# Tuning a helical minibinder against a TATA-box-binding protein

We start with a 64-residue minibinder whose four helices lie across the strands and flanking loops of its target, TATA-box-binding protein 2-like from Panonychus citri. Every structure and effect here is computed, not measured, and rests on a model's assessment of the predicted interface.

The target, possibly one domain of the protein: MVLIEDIVVNNIVMSFKLNDKLDRVKVKESFPSVDYPKRFSGGILKLDGGCLLIFNSGKINVTGVKSYEAAFNLIDKFCDIYPDNLYKTEAKVVNIVAHSRLITNFIYSRLDSFPYCSYEPELFPGVHVKVDNSNVIFIIFKRTGRVTVTGIRDIIELNKYFDLFKRIYRA

Our starting binder: MDLFEKLLRFARSLAELNPGDPNSRLMYDFLSGAAESGSEEAKEAALEFVRNTYGEEVVEEFER

Computed backbone of the complex, before any changes:
């Protein structure tokens, strides 16, 4: 019997380092819609359905994409439009968020013995299960059976973490 | 409690669970900054960041 639906990638965050620092005046001139909130260290730029978080140091986080290729396309477009010669010197995956859904009703008692299982409905919807010694967290929504996994750092590990969820849930 | 405050608490909780995770820290710093500014435009940008990160269905769970 299949326990969960097919896995869907929600979002990928990639971090890029560029060859040079960024000038906020040049960024604003190149991308007039960029927003520099007063209490945030970087600029926020919506570009082609994604989002770039732009730091003066030359670090750019690209998010709102569902593939590495989409992230590379956005950073390349940013570099092409900016008036100085910019190029990537490093690229890394910072976070992958994906979800699935339990096919049957959620049974909380299957998780309550796991030592890092936490459910505080007055504070947060969903059951949180932290994977020890990692950034990976499962978030299970009791009403819908949605299983969200965050903190994945490599797309090839996606199935590994959903297999781990199934083992914890006694699949 | 309104949606923005629920999401701010959620972002704080995730940052506390993963204190070395730059993505969780970035989200919390963004929502905190929007809250301190009081700007509706900044709050909308922060909400869109959460929607892009976790998806609309997760944001909708906070609205219930």
């Amino acid at each position: 019997m299949v326990l969960i639906e097919d896995i869907v990638v929600n979002n990928i965050v990639m971090s890029f380092k560029l060859n040079d620092k960024l000038d906020r005046v040049k960024v604003k001139e190149s991308f007039p819609s960029v927003d520099y909130p007063k209490r945030f260290s970087g600029g926020i730029l919506k570009l082609d359905g994604g989002c770039l978080l732009i730091f003066n140091s030359g670090k750019i986080n690209v998010t709102g994409v569902k593939s590495y290729e989409a992230a590379f396309n956005l950073i390349d477009k940013f570099c092409d439009i900016y008036p100085d010669n910019l190029y990537k010197t490093e690229a890394k995956v910072v976070n992958i968020v994906a979800h699935s859904r339990l096919i049957t009703n959620f049974i909380y008692s299957r998780l309550d013995s796991f030592p890092y299982c936490s459910y505080e409905p007055e504070l947060f919807p969903g059951v949180h299960v932290k994977v020890d010694n990692s950034n990976v967290i499962f978030i299970i929504f009791k009403r819908t059976g949605r299983v969200t996994v965050t903190g994945i750092r490599d797309i090839i590990e996606l199935n590994k973490y959903f297999d781990l969820f199934k083992r914890i849930y006694r699949a | 409690m309104d949606l923005f405050e629920k999401l701010l608490r959620f972002a704080r909780s995730l940052a506390e669970l993963n204190p070395g995770d730059p993505n969780s820290r970035l989200m919390y710093d963004f929502l905190s900054g929007a809250a301190e500014s009081g700007s509706e435009e900044a709050k909308e940008a922060a909400l869109e960041f959460v929607r892009n990160t976790y998806g609309e269905e997760v944001v909708e769970e906070f609205e219930r």

The binder's Phe10, Leu26, Phe30, Tyr54 and Val58 cover largely nonpolar patches. Around them, its Asp21, Glu57 and Glu61 pair with target arginines. This design is our first baseline, the best so far, on which a trial is built and against which it is judged.

## Trial 1

We begin with glutamate in place of Pro22 and phenylalanine in place of Ser24. The proline grazes target Val94 and Arg153, while the serine has no steady partner. Per the model, the pair probably boosts affinity greatly, and it enters the baseline.

Glu22 forms salt bridges with target Lys59 and Lys92, and Phe24 rests on target Ile137 and Thr150. Charge pairing and added burial may both help, though we cannot divide the credit.

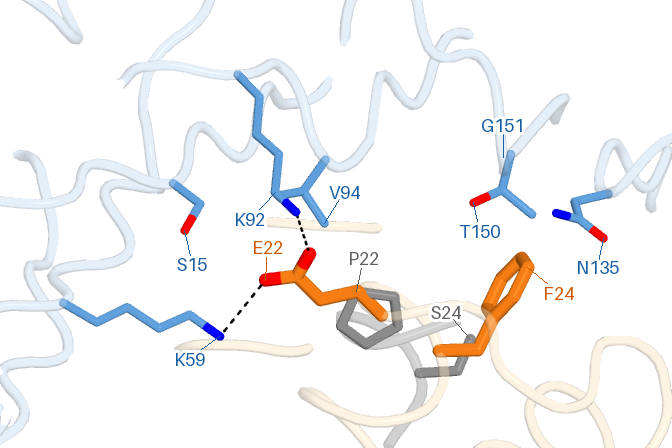
Glutamate in place of Pro22 and phenylalanine in place of Ser24, old side chains gray and new ones orange, with target Lys59, Lys92 and Thr150 in blue. Only one of the repeated predictions is pictured each time, with dashes for its possible hydrogen bonds; some don't hold up in repeat predictions, and the text doesn't count them.

## Trial 2

Next come aspartate in place of Glu48, which grazes target Lys46, and arginine in place of Glu61, which meets target Pro125, Phe141 and Arg143. Binding is predicted to worsen sharply, so the baseline stays.

Asp48 pairs with target Lys46, but Arg61, despite reaching the backbone of target Pro121, loses the salt bridge to Arg143. Reversing a charge beside that arginine is a plausible cost.

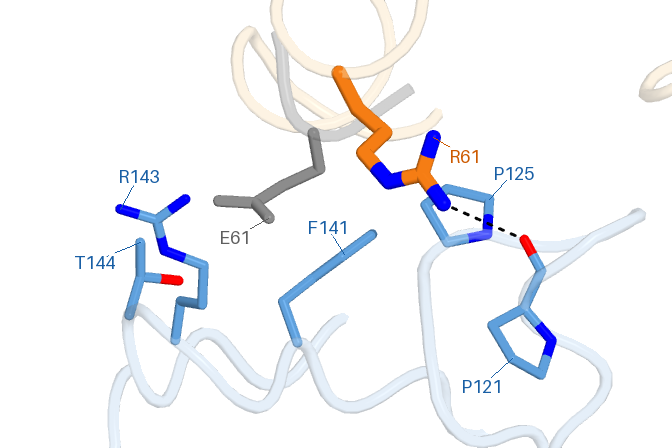
Arginine in place of Glu61, with target Pro121, Pro125 and Arg143.

## Trial 3

Now take serine in place of Asn18, aspartate in place of Glu22 and leucine in place of Phe24. On the target, the originals engage Lys130, the Lys59 and Lys92 pair, and the Ile137 patch, respectively. The predicted outlook is strongly negative, and we keep none.

The model cannot place this binder reliably. Perhaps the smaller side chains fall short of their partners.

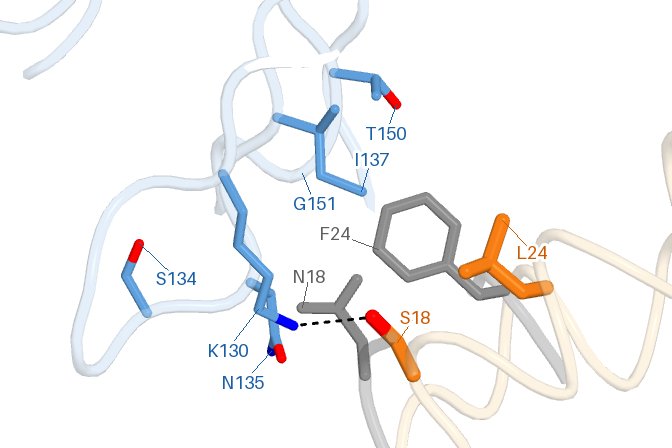
Serine in place of Asn18 and leucine in place of Phe24, with target Lys130, Ile137 and Thr150.

## Trial 4

Here we have isoleucine in place of Arg9 and tyrosine in place of Phe10. Both originals touch target Phe124, and the arginine also reaches Leu123. The model expects much lower affinity, leaving the baseline unchanged.

Tyr10 hydrogen-bonds to target His128, but Ile9 finds no steady partner. Lost contacts, here and elsewhere, may outweigh the new bond.

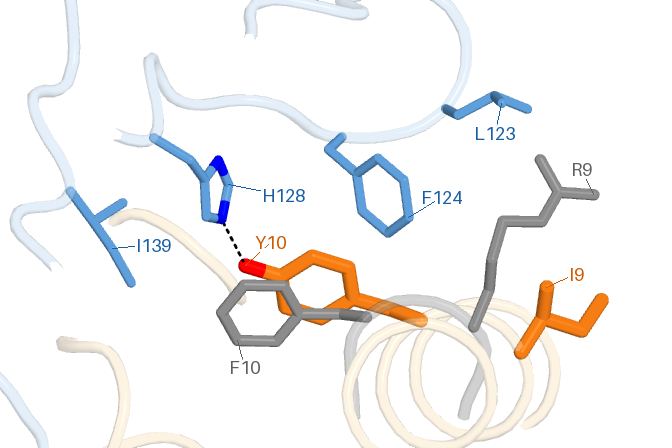
Isoleucine in place of Arg9 and tyrosine in place of Phe10, with target Leu123, Phe124 and His128.

## Trial 5

Consider threonine in place of Phe24 and tryptophan in place of Tyr54. Both old rings touch target Thr150, and the tyrosine also lies against Thr148. Predicted binding worsens greatly, so both mutations are dropped.

Thr24 makes no lasting contact, and Trp54 keeps only a backbone hydrogen bond to target Arg146. The lost ring packing probably matters.

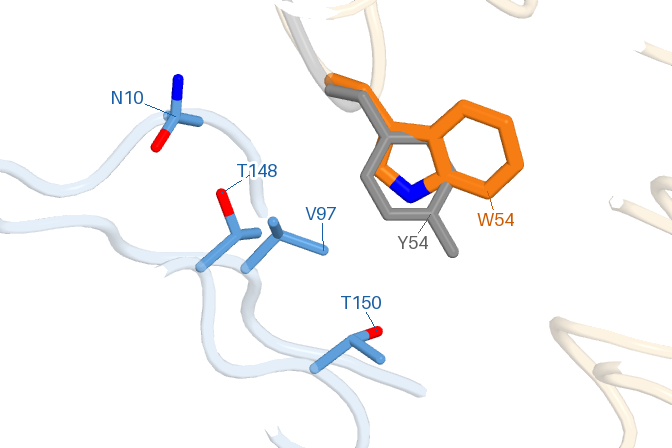
Tryptophan in place of Tyr54, with target Asn10, Thr148 and Thr150.

## Trial 6

This trial puts histidine in place of Arg9, glutamine in place of Glu41 and leucine in place of Glu61. On the target, the arginine covers Leu123 and Phe124, the first glutamate skims Asp35, and the second pairs with Arg143. The computed outlook is strongly negative, and the baseline stands.

His9 disengages, Gln41 just brushes target Ser33, and Leu61 retains only target Pro125. Lost salt bridges, including those from binder Asp21 and Glu61, may contribute.

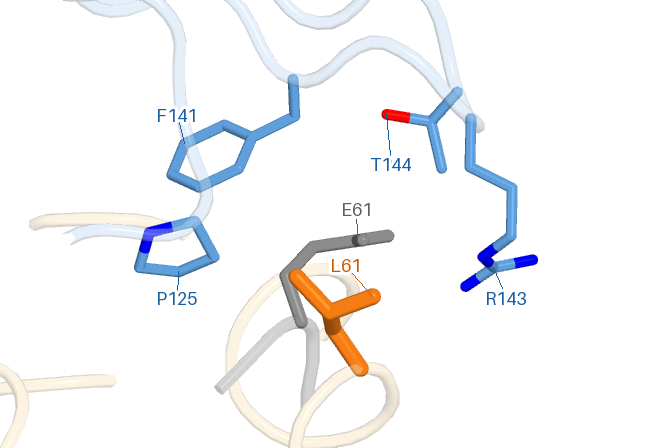
Leucine in place of Glu61, with target Pro125, Phe141 and Arg143.

## Trial 7

Now a single mutation: methionine in place of Phe30, which sits against target Phe40, Ile44 and Leu53. Per the model, this probably lowers affinity a great deal, so phenylalanine stays.

Met30 loses target Ile44, and binder Thr53 and Tyr54 lose contacts too. A broad, rigid ring seems to seat the binder better than a flexible chain.

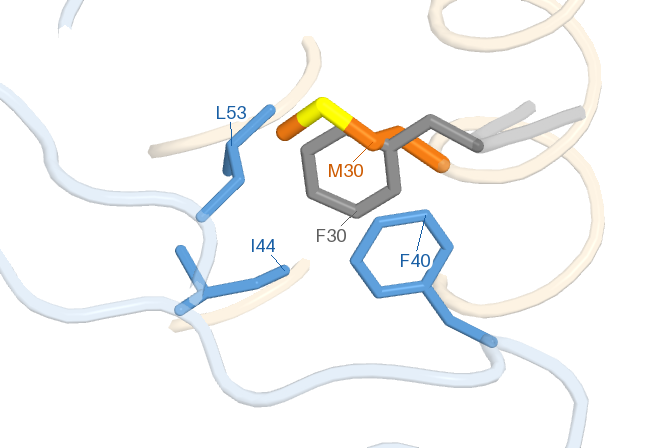
Methionine in place of Phe30, with target Phe40, Ile44 and Leu53.

## Trial 8

What about glutamine in place of Ser13, which rests against target Phe124? Binding is predicted to worsen, and we keep the baseline.

Gln13 has no steady target contact here, so it apparently gives up a small packing interaction for nothing in return.

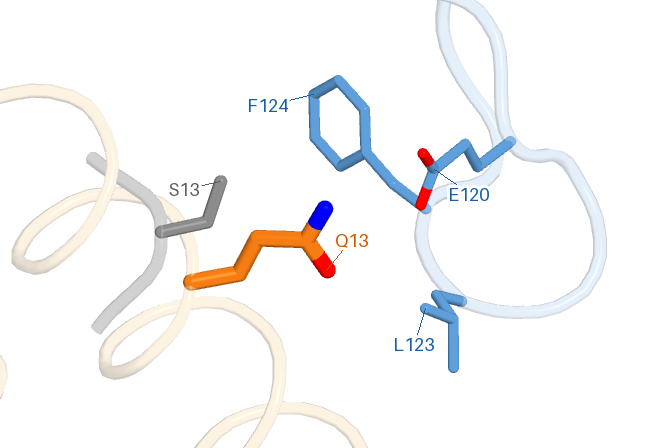
Glutamine in place of Ser13, with target Glu120, Leu123 and Phe124.

## Trial 9

We turn to threonine in place of Asn52, which touches target Gly64, and valine in place of Glu61, the partner of target Arg143. The modelled outlook is strongly negative, and neither is kept.

No dependable arrangement emerges. Valine cannot make the salt bridge, and both newcomers branch near the backbone, which may unsettle their helices.

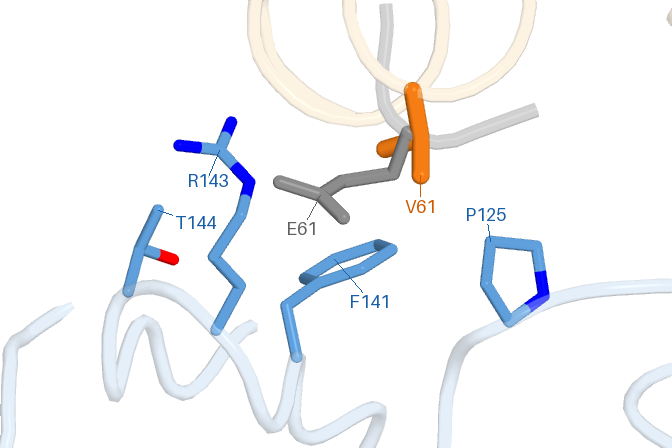
Valine in place of Glu61, with target Pro125, Phe141 and Arg143.

## Trial 10

Next is tyrosine in place of both Leu17 and Phe30. The leucine skims target Lys130, and the phenylalanine covers the target's Phe40 patch. The model expects far lower affinity, so the baseline remains.

The binder's placement is uncertain. Burying a hydroxyl in that oily patch could be costly, but either mutation might be responsible.

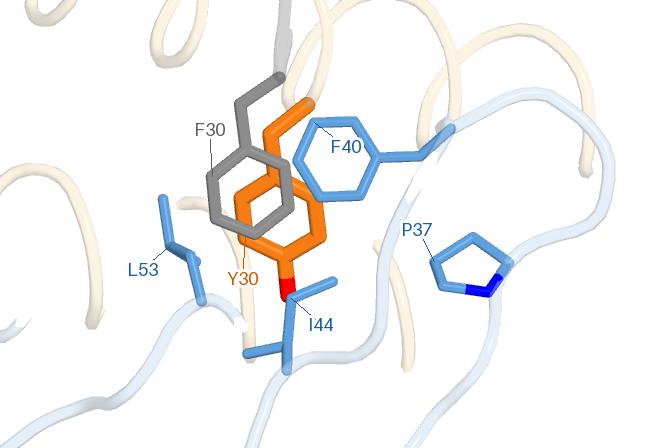
Tyrosine in place of Phe30, with target Pro37, Phe40, Ile44 and Leu53.

## Trial 11

Take glutamine in place of Leu14, which brushes target His128 and Ile137, and alanine in place of Glu57, which bridges target Arg101 and Arg146. Computed binding worsens sharply, and we discard the pair.

The model settles on no trustworthy complex. Alanine cannot pair with the arginines, and a polar residue at binder position 14 might disturb the fold.

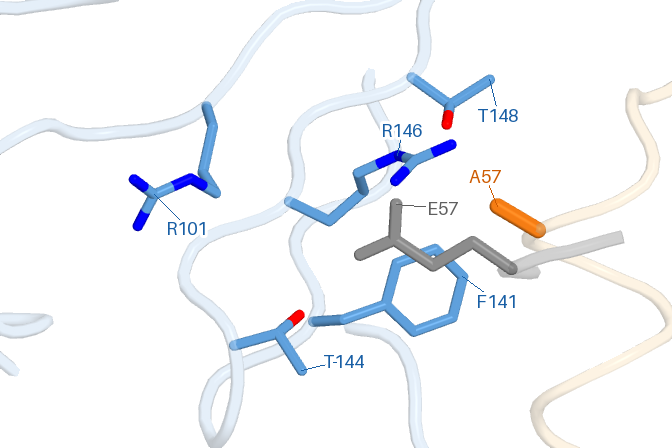
Alanine in place of Glu57, with target Arg101 and Arg146.

## Trial 12

Now we try histidine in place of Phe24, which lies on target Ile137 and Thr150, and leucine in place of Ala42, which meets target Pro37. The predicted outlook is strongly negative, so neither carries forward.

Leu42 finds no additional partner, and His24 only grazes target Ile137. The smaller, more polar ring probably covers that surface poorly.

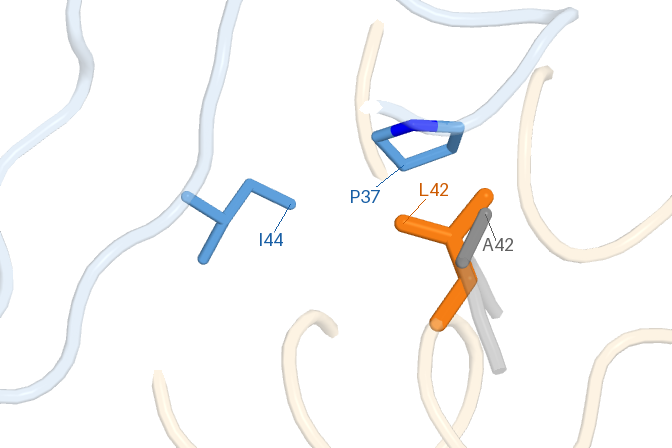
Leucine in place of Ala42, with target Pro37 and Ile44.

## Trial 13

Here come serine in place of Asn18, which hydrogen-bonds to target Lys130, and leucine in place of Phe30, which spans target Phe40, Ile44 and Leu53. Per the model, affinity probably falls steeply, and the baseline stays.

Ser18 loses the hydrogen bond, and Leu30 reaches only target Phe40. As with methionine, being hydrophobic seems insufficient, although this trial does not isolate the leucine.

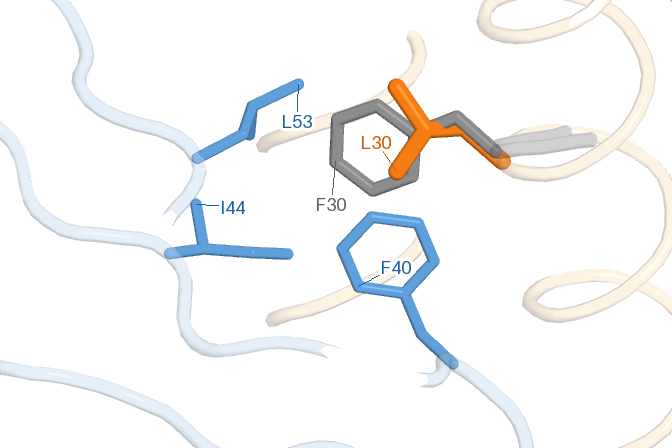
Leucine in place of Phe30, with target Phe40, Ile44 and Leu53.

## Trial 14

Consider methionine in place of Leu14, lightly touching target His128 and Ile137, and proline in place of Glu57, paired with target Arg101 and Arg146. Binding is expected to worsen greatly, and both are set aside.

We get no reliable contacts to inspect. Proline removes the charge and may also distort the fourth helix.

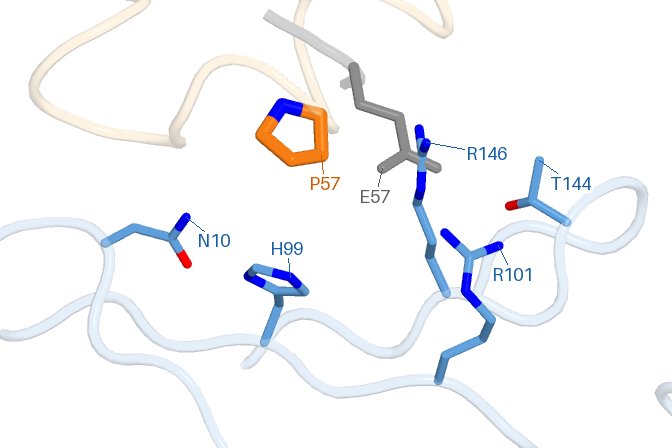
Proline in place of Glu57, with target Arg101 and Arg146.

## Trial 15

This time we have arginine in place of Glu41, which only skims target Asp35. The computed outlook is strongly negative, so glutamate stays.

The model cannot position the variant with confidence. You might expect arginine to suit a nearby aspartate, and the contacts do not explain the result.

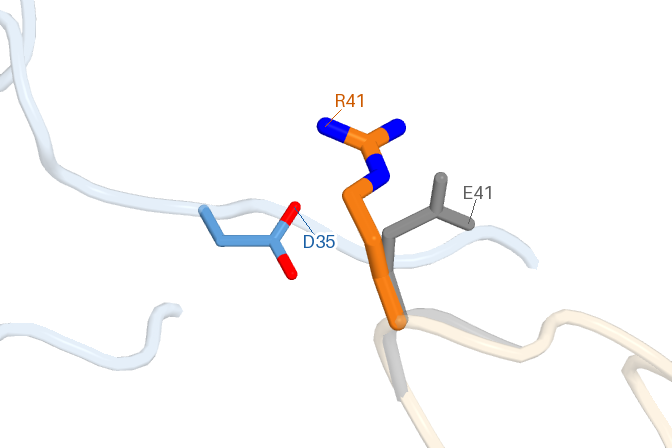
Arginine in place of Glu41, laid onto the earlier design's pose, with target Asp35.

## Trial 16

Next are alanine in place of Gly33, which brushes target Arg39, and proline in place of Val58, which touches target Phe141 and Arg146. The model expects lower affinity, and the baseline holds.

Ala33 gains target Pro37 and Phe40, but Pro58 loses target Arg146, and several distant polar contacts disappear. Proline, lacking a backbone amide hydrogen, may disturb the helix and shift the binder.

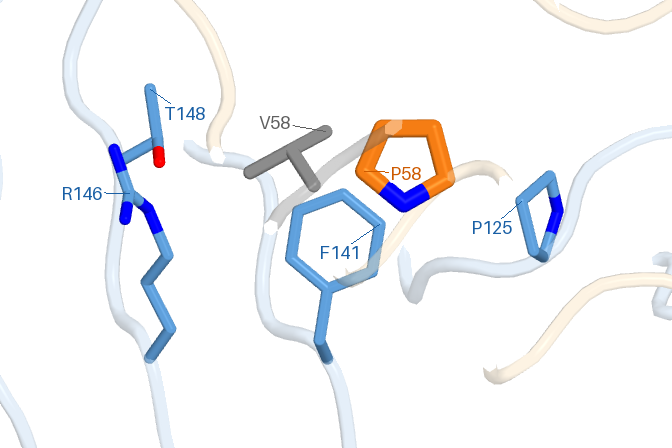
Proline in place of Val58, with target Phe141 and Arg146.

## Trial 17

Now take glutamine in place of Ser13, arginine in place of Asn52 and tyrosine in place of Phe62. The originals touch target Phe124, Gly64 and Pro125, respectively. Predicted binding improves, and all three join the baseline.

Gln13 hydrogen-bonds to target His128, Arg52 bonds to the backbone of target Gly49, and Tyr62 stays on target Pro125. The new bonds may explain the gain. Notice that glutamine alone was unfavorable in trial 8: either its effect depends on context, or its companions outweigh it.

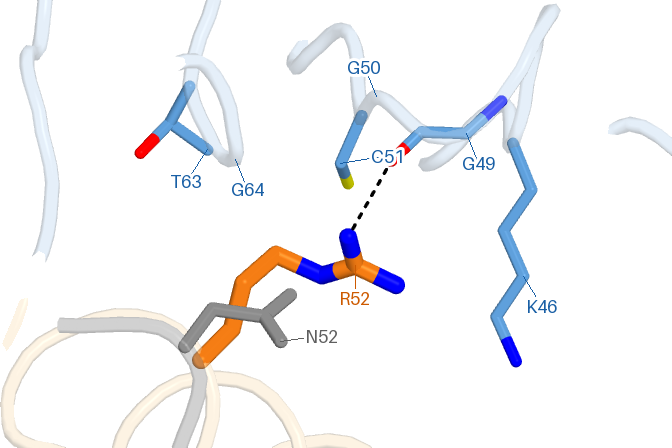
Arginine in place of Asn52, with target Lys46, Gly49 and Gly64.

## Trial 18

We move to tyrosine in place of both Phe10 and Gln13, with threonine in place of Asp21. The first two flank target His128, while the aspartate engages target Asn135 and Arg153. The modelled outlook is strongly negative, and none is kept.

No convincing placement results. Crowding around the histidine and loss of the aspartate's salt bridge are both possible causes.

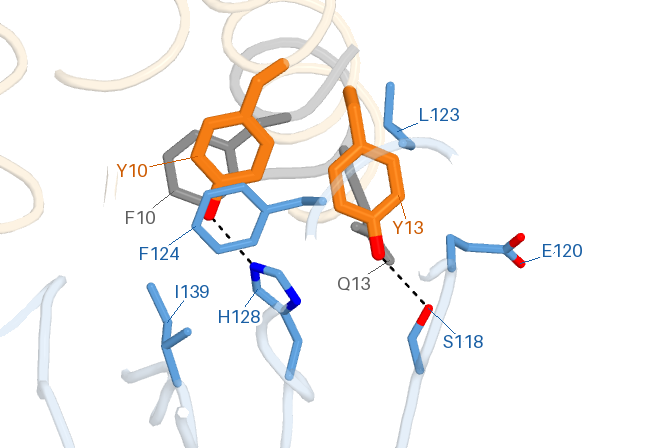
Tyrosine in place of Phe10 and Gln13, with target Phe124, His128 and Ile139.

## Trial 19

Here is phenylalanine in place of Val58, which lies against target Phe141 and Arg146. Per the model, this probably boosts affinity, and it enters the baseline.

Phe58 spans target Ile139, Phe141 and Thr148. The larger ring likely fills this surface better, enough to offset some lost contact with target Arg146.

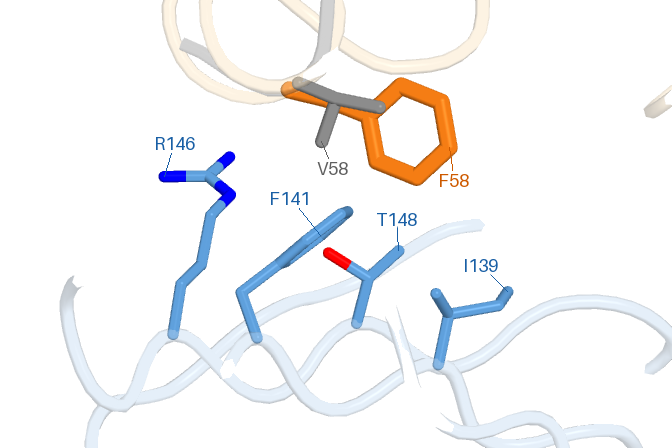
Phenylalanine in place of Val58, with target Ile139, Phe141, Arg146 and Thr148.

## What this target wants

The best design overall comes from trial 19 and is predicted to bind far better than the start. Its new residues are Gln13, Glu22, Phe24, Arg52, Phe58 and Tyr62.

Its sequence: MDLFEKLLRFARQLAELNPGDENFRLMYDFLSGAAESGSEEAKEAALEFVRRTYGEEFVEEYER

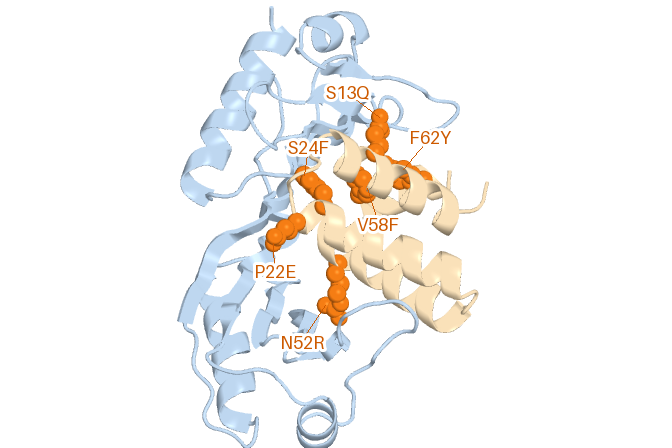
The final complex, target pale blue and binder pale orange, with side chains that differ from the start as orange spheres.

First, the predictions favor aromatic rings over the target's nonpolar surfaces. Single mutations support phenylalanine at binder positions 30 and 58, facing target Phe40 and Phe141. Binder Phe24 and Tyr54, both on target Thr150, also look important, though that evidence comes from combined mutations. The binder's Arg9, Phe10, Leu26 and Tyr62 extend the packing.

Second, they favor acidic side chains opposite the target's basic ones: binder Asp21 with target Arg153, Glu22 with target Lys59, Glu57 with target Arg101 and Arg146, and Glu61 with target Arg143. Binder Gln13, Asn18 and Arg52 add hydrogen bonds, with the glutamine favored only as part of a combination.

Finally, the predictions argue against shrinking those rings, removing or reversing those charges, putting proline in the fourth helix, or placing arginine at binder position 41. They favor a binder that keeps its helices intact, covers the nonpolar patches broadly and pairs with the positive charges around them.